# An antibody Fv against a helical face of a response regulator

A surface rich in glycine and alanine gives an antibody few side chains to grip. This site, on a response regulator from Alphaproteobacteria, posed that problem: two helical stretches and their adjoining loops mixed small residues with isoleucines and acidic groups, so a partner had to accommodate nonpolar and charged surfaces side by side.

Target sequence: MVFGKKKRRIVRVLIVEDEPLVAFDAEHYLTEEGFTVVATTDSVGEAIGHIIAAEKPDIVLVDLGLRDGNGADVAHAACAENIPVLIVSGRDPGEIQAIGLGCLTKPYKQRDLLAAIDICEALGEGKMPKRLPPGLRLFQSAAQ

Starting Fv: VH: QVQLQESGPGLVKPSQTLSLTCSFSGFSGSIKFVSVGWIRQPSGKGLEWLAYIDYADETYYNPSLKSRLTISKDTSKNQVSLKITSVTAADTAVYFCARGVIGVFYYWGQGTLVTVSS VL: DIQMTQSTSSLSASVGDRVTITCRASQRIGNQLAWYQQKPGKAVKLLIYYASRLYSGVPSRFSGSGSGTDYTLTISSLQQEDFATYFCQQMYSTPLTFGQGTKLEIK

This is the structural model for those sequences.
Amino acid sequence: MVFGKKKRRIVRVLIVEDEPLVAFDAEHYLTEEGFTVVATTDSVGEAIGHIIAAEKPDIVLVDLGLRDGNGADVAHAACAENIPVLIVSGRDPGEIQAIGLGCLTKPYKQRDLLAAIDICEALGEGKMPKRLPPGLRLFQSAAQ
Amino acid sequence: QVQLQESGPGLVKPSQTLSLTCSFSGFSGSIKFVSVGWIRQPSGKGLEWLAYIDYADETYYNPSLKSRLTISKDTSKNQVSLKITSVTAADTAVYFCARGVIGVFYYWGQGTLVTVSS
Amino acid sequence: DIQMTQSTSSLSASVGDRVTITCRASQRIGNQLAWYQQKPGKAVKLLIYYASRLYSGVPSRFSGSGSGTDYTLTISSLQQEDFATYFCQQMYSTPLTFGQGTKLEIK
Repeated sequence: MVFGKKKRRIVRVLIVEDEPLVAFDAEHYLTEEGFTVVATTDSVGEAIGHIIAAEKPDIVLVDLGLRDGNGADVAHAACAENIPVLIVSGRDPGEIQAIGLGCLTKPYKQRDLLAAIDICEALGEGKMPKRLPPGLRLFQSAAQ
Repeated sequence: QVQLQESGPGLVKPSQTLSLTCSFSGFSGSIKFVSVGWIRQPSGKGLEWLAYIDYADETYYNPSLKSRLTISKDTSKNQVSLKITSVTAADTAVYFCARGVIGVFYYWGQGTLVTVSS
Repeated sequence: DIQMTQSTSSLSASVGDRVTITCRASQRIGNQLAWYQQKPGKAVKLLIYYASRLYSGVPSRFSGSGSGTDYTLTISSLQQEDFATYFCQQMYSTPLTFGQGTKLEIK
């Protein structure tokens, strides 16, 4: 047996994104990297359903600027369920909308998405990252 | 597994203030973003929504009881409280706290009976 | 205030029956409606939200439908454990309001 593959605690991913090409690119890449994408959706109601379900995602990737809803509601519901949240957005949400662990600014490289998720896992284990990928900002509220 | 547990006085005299607490057990984090509602049910009757505190700490009250109600969140104790002033026999009910999201209550406590009697 | 009306206060049915419970809102609520199950001595359970979305862990024999002011909860093949009281609740605006309940009893 070849030993050296990373054993992850974050495996189940919920993608909340209303730009289809962005959403499906993220889903495809994370599936190839060994994650389980539990859903890829642009619906606040569907996203909430996964968050409050018995079998929950391990992380939520959410764009706050959904066309037909408020991605902040999804982010807050996930936080209320102690599910790590990474904001994925075309612009930084600022301090008022700094919900969850951090923000990865679009456009991003696929490897930077993976690194951002790994950093979210490390933070949940009380580990401080040595380095952040381009476009990732960690929120001060995550330290409170 | 996070669980909600209501606690209250059981028996309260008319005109007094009823104080209820919703405690979160098995909760490893802060309830900062948790939304909570209070609902009551008089014996053999339907459900009556009383109050709600949302993820942004905005408070909402049933206007039929608004001046008598206060809901608050204490993140240091991971508790949500409801106070009802000037109680009467009409306030006798089972009181539930429930976790909310988008106006939906997806986890309910077991309820606590409060009797208002002389 | 939005009044929620469940015109039937009790229903009798047998195991295996298809059961429909109705709920009417006093105004349009944009499918922002939830259904709950209450059994004596048990916590209230969410069944349906957004009129038709099944909550996780709820058996697939439960379904919700409707729009505008008229909504229904359907149990496609009634089981022994389904005898309970069912409440609708509008999620549209405060004050949040419930229907009076429909008690489903064994025939």

Every structure and binding outcome described here was computed, and none was measured. Residues are numbered sequentially along each chain, without an antibody numbering scheme. Each candidate was made from, and compared with, the working design, meaning the best one up to that point.

## Heavy-chain F33Y and I102T, light-chain Y55F

Together, these mutations were predicted to be favorable for binding. Heavy-chain Y33 kept the phenylalanine's contact with target C79 and also reached A80, while heavy-chain residue 102 exchanged target I48 for D73. Light-chain F55 still lay against target I52 but, lacking a hydroxyl, lost the hydrogen bond to its backbone. All three entered the working design, though none could be credited individually.

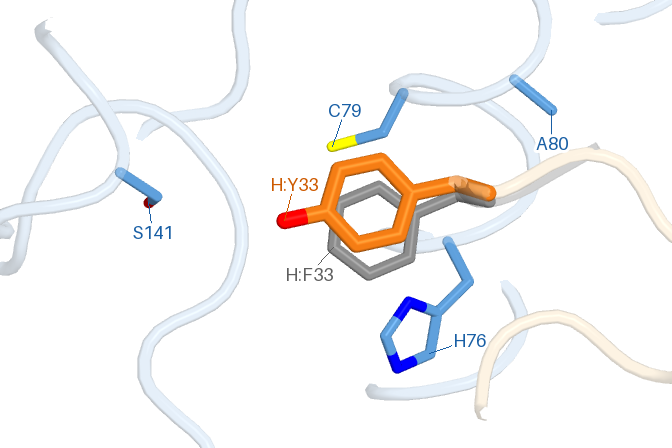
Heavy-chain F33Y beside target H76, C79, A80 and S141, with the old side chain gray, the new one orange and target residues blue. Here and below, any dashes link polar atoms that lie close in one sampled model; the text goes by what most predictions agree on, which may be fewer bonds.

## Heavy-chain G29L and Y33M

This pair was computed to be strongly affinity-reducing and was discarded. Heavy-chain G29 had grazed target N82, and Y33 had covered target C79 and A80. The candidate could not be placed reliably on the target, so its contacts offered no explanation and neither mutation could be singled out.

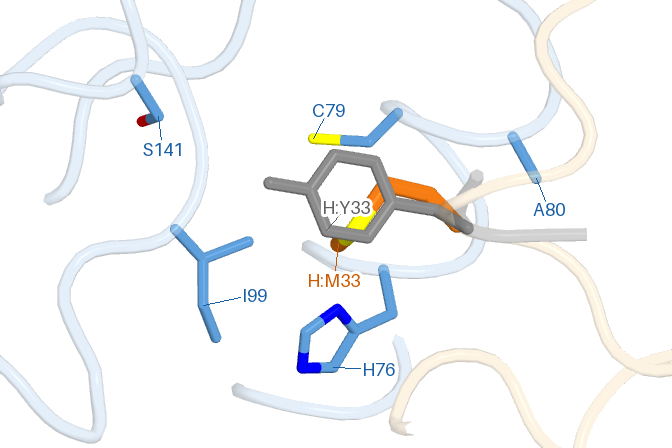
Heavy-chain Y33M, laid onto the earlier design's pose, with target H76, C79, A80, I99 and S141.

## Light-chain R53L

The predicted effect of light-chain R53L on binding was positive. The arginine had hydrogen-bonded to target S43 and rested against G45 and E46. Leucine kept only the G45 contact, and light-chain S56 lost a hydrogen bond to the backbone of target A54. These losses did not explain the gain, but a compact nonpolar side chain may have covered the glycine at less cost in desolvation and flexibility. The mutation was carried forward.

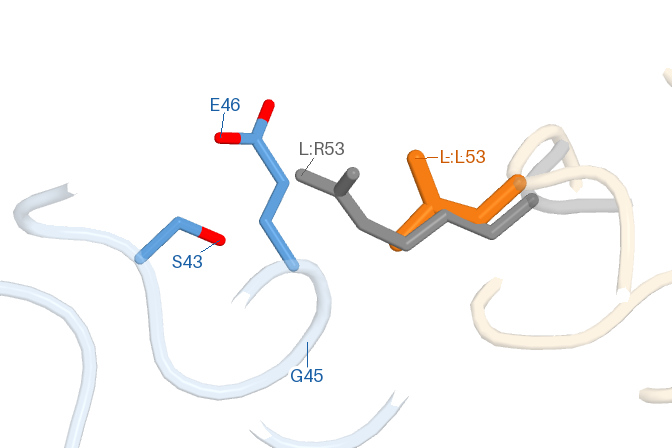
Light-chain R53L with target S43, G45 and E46.

## Heavy-chain T102I and V104F

Against the working design, this candidate was modelled to bind tighter. Restoring heavy-chain I102 recovered target I48 while retaining D73. Heavy-chain F104 reached target I52, where valine had made no lasting contact, and heavy-chain Y33 again engaged target A80. Fuller burial of the two target isoleucines was a plausible cause, and both mutations were kept.

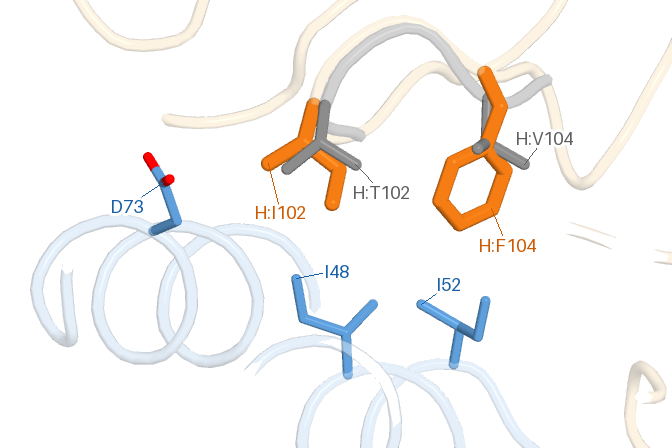
Heavy-chain T102I and V104F with target I48, I52 and D73.

## Heavy-chain I102L, light-chain F55Y and M91F

This candidate was expected to bind about as tightly as the working design, which stayed in place. Heavy-chain L102 held target D73 but released I48. Light-chain Y55 regained its hydrogen bond to the backbone of target I52, while light-chain residue 91 made no consistent contact in either form. Elsewhere, heavy-chain V101 met target I52 and light-chain Y49 settled against target G49. Gains and losses may have cancelled.

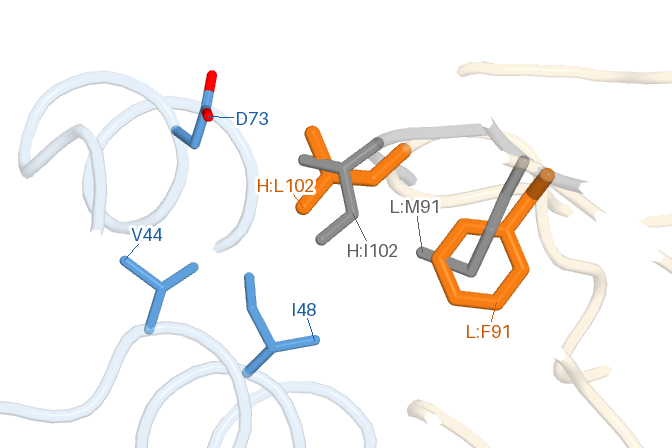
Heavy-chain I102L and light-chain M91F with target V44, I48 and D73.

## Heavy-chain V101F

Heavy-chain V101F was unfavorable in the prediction and was not kept. Valine had touched target I48, whereas phenylalanine also spread over D73, H76 and A77. Neighboring heavy-chain I102, however, lost its hold on target I48. The ring may have crowded that neighbor or shielded the target's aspartate from water, outweighing its broader reach.

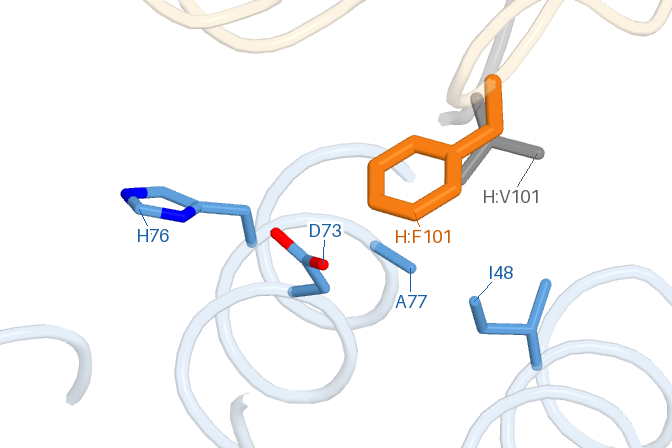
Heavy-chain V101F with target I48, D73, H76 and A77.

## Heavy-chain Y33T and V34I

The calculation marked this pair as affinity-reducing, and it was dropped. Heavy-chain T33 replaced the ring's packing against target C79 and A80 with hydrogen bonds to the C79 backbone and to N82. Heavy-chain I34 only brushed target A80, on which valine had rested, although heavy-chain V101 gained target A77. The new polar contacts apparently did not repay the loss of cover over the target's A80.

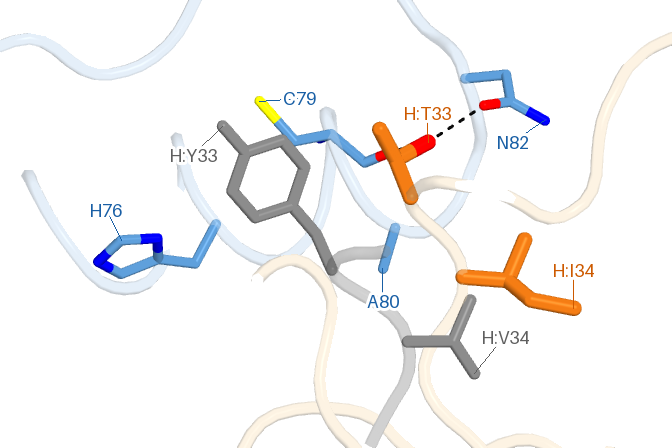
Heavy-chain Y33T and V34I with target H76, C79, A80 and N82.

## Heavy-chain S30H and V34L, light-chain Y49Q

The computed effect of these mutations was strongly negative, and the working design stood. Heavy-chain S30 had been marginal to target N82, and heavy-chain V34 had contacted target A80. Light-chain Y49, a framework residue, had lain against target G45 and hydrogen-bonded to the backbone of G45 and G49. Losing that fit could have been costly, but no dependable pose emerged to test the idea.

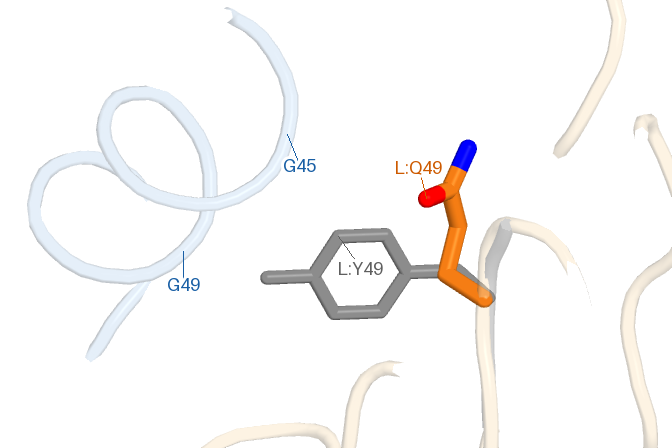
Light-chain Y49Q, laid onto the earlier design's pose, with target G45 and G49.

## Heavy-chain R99F, light-chain Y50F and S56R

This candidate was predicted to bind far more weakly than the working design and was set aside. Heavy-chain R99 had formed a salt bridge with target E81 and a hydrogen bond to the A80 backbone, neither of which a phenylalanine side chain could supply. Light-chain Y50 and S56 had contacted target G45 and A53, respectively. The lost charge pair was a reasonable suspect, although the new binding geometry remained unresolved.

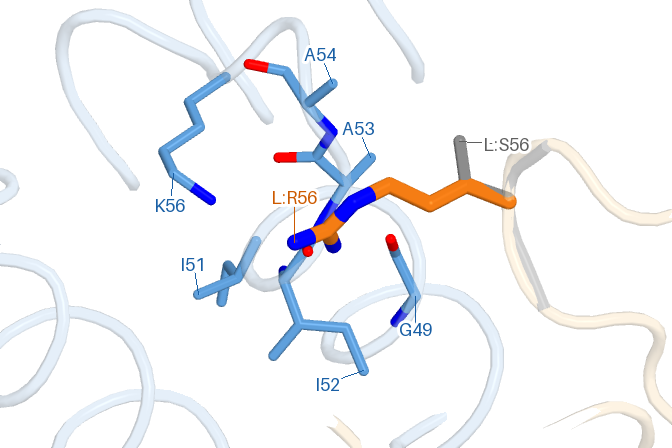
Light-chain S56R, laid onto the earlier design's pose, with target G49, I51, I52, A53, A54 and K56.

## Heavy-chain Y55N and I102E, light-chain Y49L

With these mutations, the Fv was expected to bind much less tightly, and none was retained. No trustworthy pose was obtained. Heavy-chain Y55 had leaned on target H76, and light-chain Y49 had engaged target G45 and G49. Heavy-chain I102 had touched target I48 and D73, so glutamate there might have faced both a nonpolar surface and a like charge.

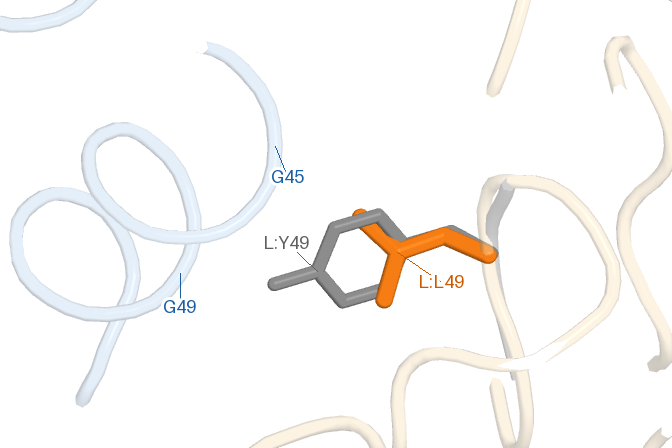
Light-chain Y49L, laid onto the earlier design's pose, with target G45 and G49.

## Heavy-chain S28T

Heavy-chain S28T had essentially no predicted effect, and serine stayed. Both residues hydrogen-bonded to target N82 through their own backbone, which probably made the extra methyl group unimportant.

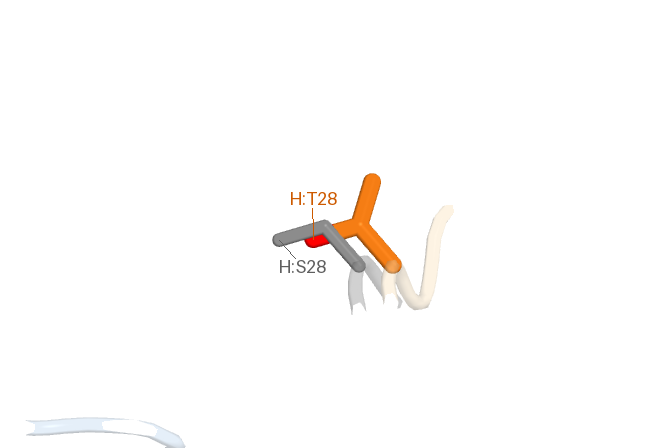
Heavy-chain S28T, with no target residue close enough to be drawn.

## Heavy-chain R99S, light-chain Y50N

These mutations were modelled as sharply affinity-reducing and were rejected. Serine could not reproduce the salt bridge from heavy-chain R99 to target E81, and asparagine removed the light-chain ring that had covered target G45. The complex again lacked a credible arrangement. Because these two Fv positions had changed together both times, their contributions could not be separated.

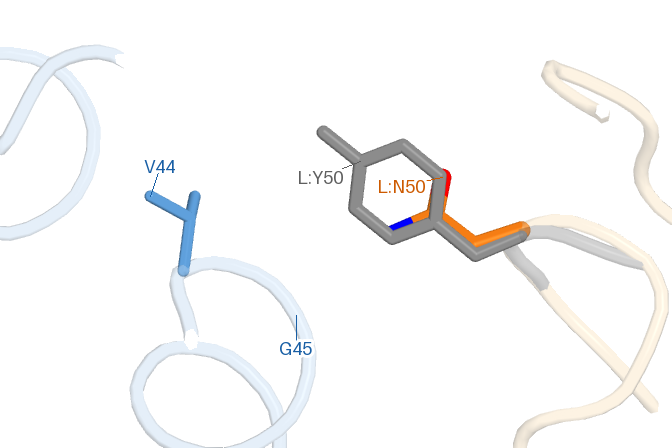
Light-chain Y50N, laid onto the earlier design's pose, with target V44 and G45.

## Heavy-chain G29F and Y55N, light-chain L53I

The effect on predicted binding was negative, leaving the working design unchanged. Heavy-chain F29 skimmed target N82 as glycine had, and light-chain I53 still contacted target G45. Heavy-chain N55 remained against target H76 and even added a hydrogen bond to it. The contacts did not account for the decline.

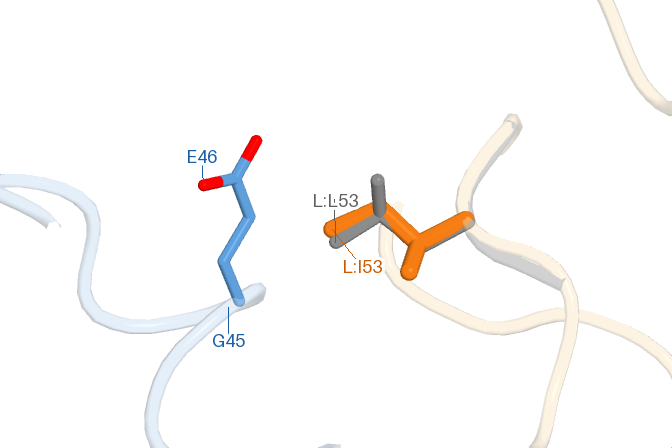
Light-chain L53I with target G45 and E46.

## Heavy-chain G29F and Y106S

Relative to the working design, this candidate was computed to bind far more weakly and was not adopted. Heavy-chain Y106 had spanned target I52 and E81, hydrogen-bonding to the latter, whereas serine kept only I52. Heavy-chain V101 and I102 both lost target I48, and heavy-chain Y33 lost target A80.

New contacts did not compensate: heavy-chain F29 and the S30 backbone engaged target N82, heavy-chain V101 met target I52, and light-chain Y49 pressed against target G49. The pattern suggested that heavy-chain Y106 had also helped to position its loop.

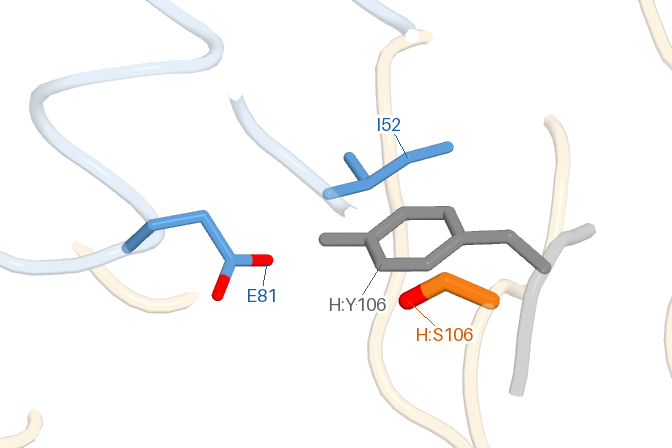
Heavy-chain Y106S with target I52 and E81.

## Heavy-chain F27L, Y106L and Y107K

This candidate was predicted to bind much less tightly than the working design and was discarded. Heavy-chain L106 retained target I52 but lost E81. The faint contacts of heavy-chain F27 with target A80 and N82, and of heavy-chain Y107 with target I52 and A54, disappeared. Heavy-chain Y33 and V101 released target A80 and I48, respectively, and light-chain Y49 traded its hydrogen bond to target G45 for packing against G49 and I52. Both replacements of heavy-chain Y106 thus pointed to its link with target E81, although neither was tested alone.

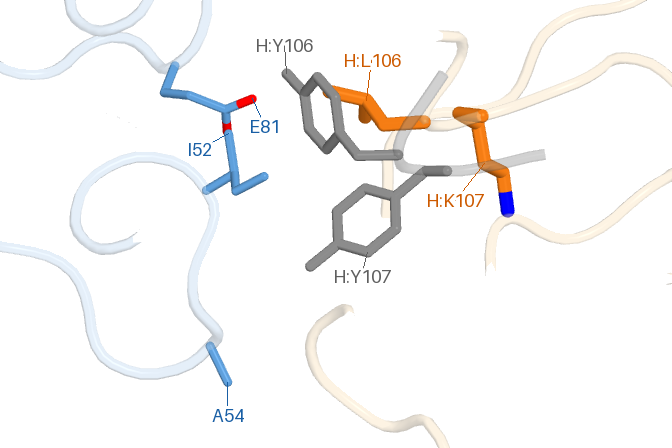
Heavy-chain Y106L and Y107K with target I52, A54 and E81.

## The resulting design and the preferences of the site

The best design overall was the candidate that introduced heavy-chain T102I and V104F. With residue 102 back at isoleucine, it differed from the start by heavy-chain F33Y and V104F and light-chain R53L and Y55F. Its predicted binding was far better than that of the starting Fv, and its interface was modelled with moderate confidence.

Final Fv: VH: QVQLQESGPGLVKPSQTLSLTCSFSGFSGSIKYVSVGWIRQPSGKGLEWLAYIDYADETYYNPSLKSRLTISKDTSKNQVSLKITSVTAADTAVYFCARGVIGFFYYWGQGTLVTVSS VL: DIQMTQSTSSLSASVGDRVTITCRASQRIGNQLAWYQQKPGKAVKLLIYYASLLFSGVPSRFSGSGSGTDYTLTISSLQQEDFATYFCQQMYSTPLTFGQGTKLEIK

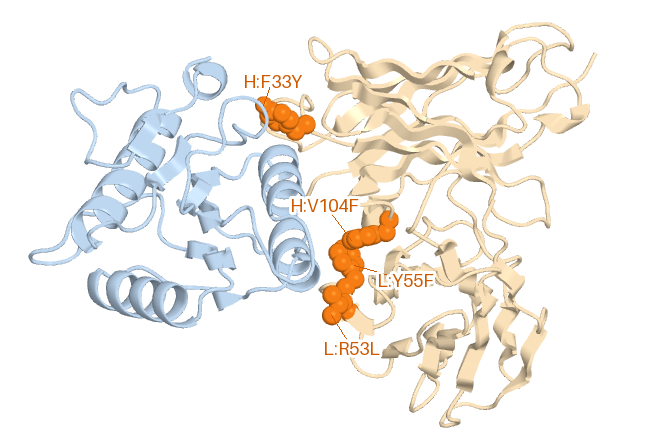
The whole final complex, with the target pale blue, the Fv pale orange and side chains that differ from the start as orange spheres.

The predictions favored nonpolar cover for the target's isoleucines: heavy-chain V101 and I102 on target I48, and heavy-chain F104 and light-chain F55 on target I52. Target G45 was best covered by light-chain Y49 and Y50, with leucine preferred to arginine at light-chain 53. Along the other helix, the favored arrangement placed heavy-chain Y33, V34 and Y55 over target C79, A80 and H76, and gave target E81 both a positive charge from heavy-chain R99 and a hydrogen bond from heavy-chain Y106.

The predictions disfavored a bulky ring at heavy-chain 101. They also disfavored candidates that removed the partners of target E81 or replaced interface tyrosines with nonaromatic residues, although that evidence came from combined mutations. Added contacts or hydrogen bonds did not by themselves improve predicted binding, which tended to be best when close nonpolar packing and the polar links to target E81 were preserved together.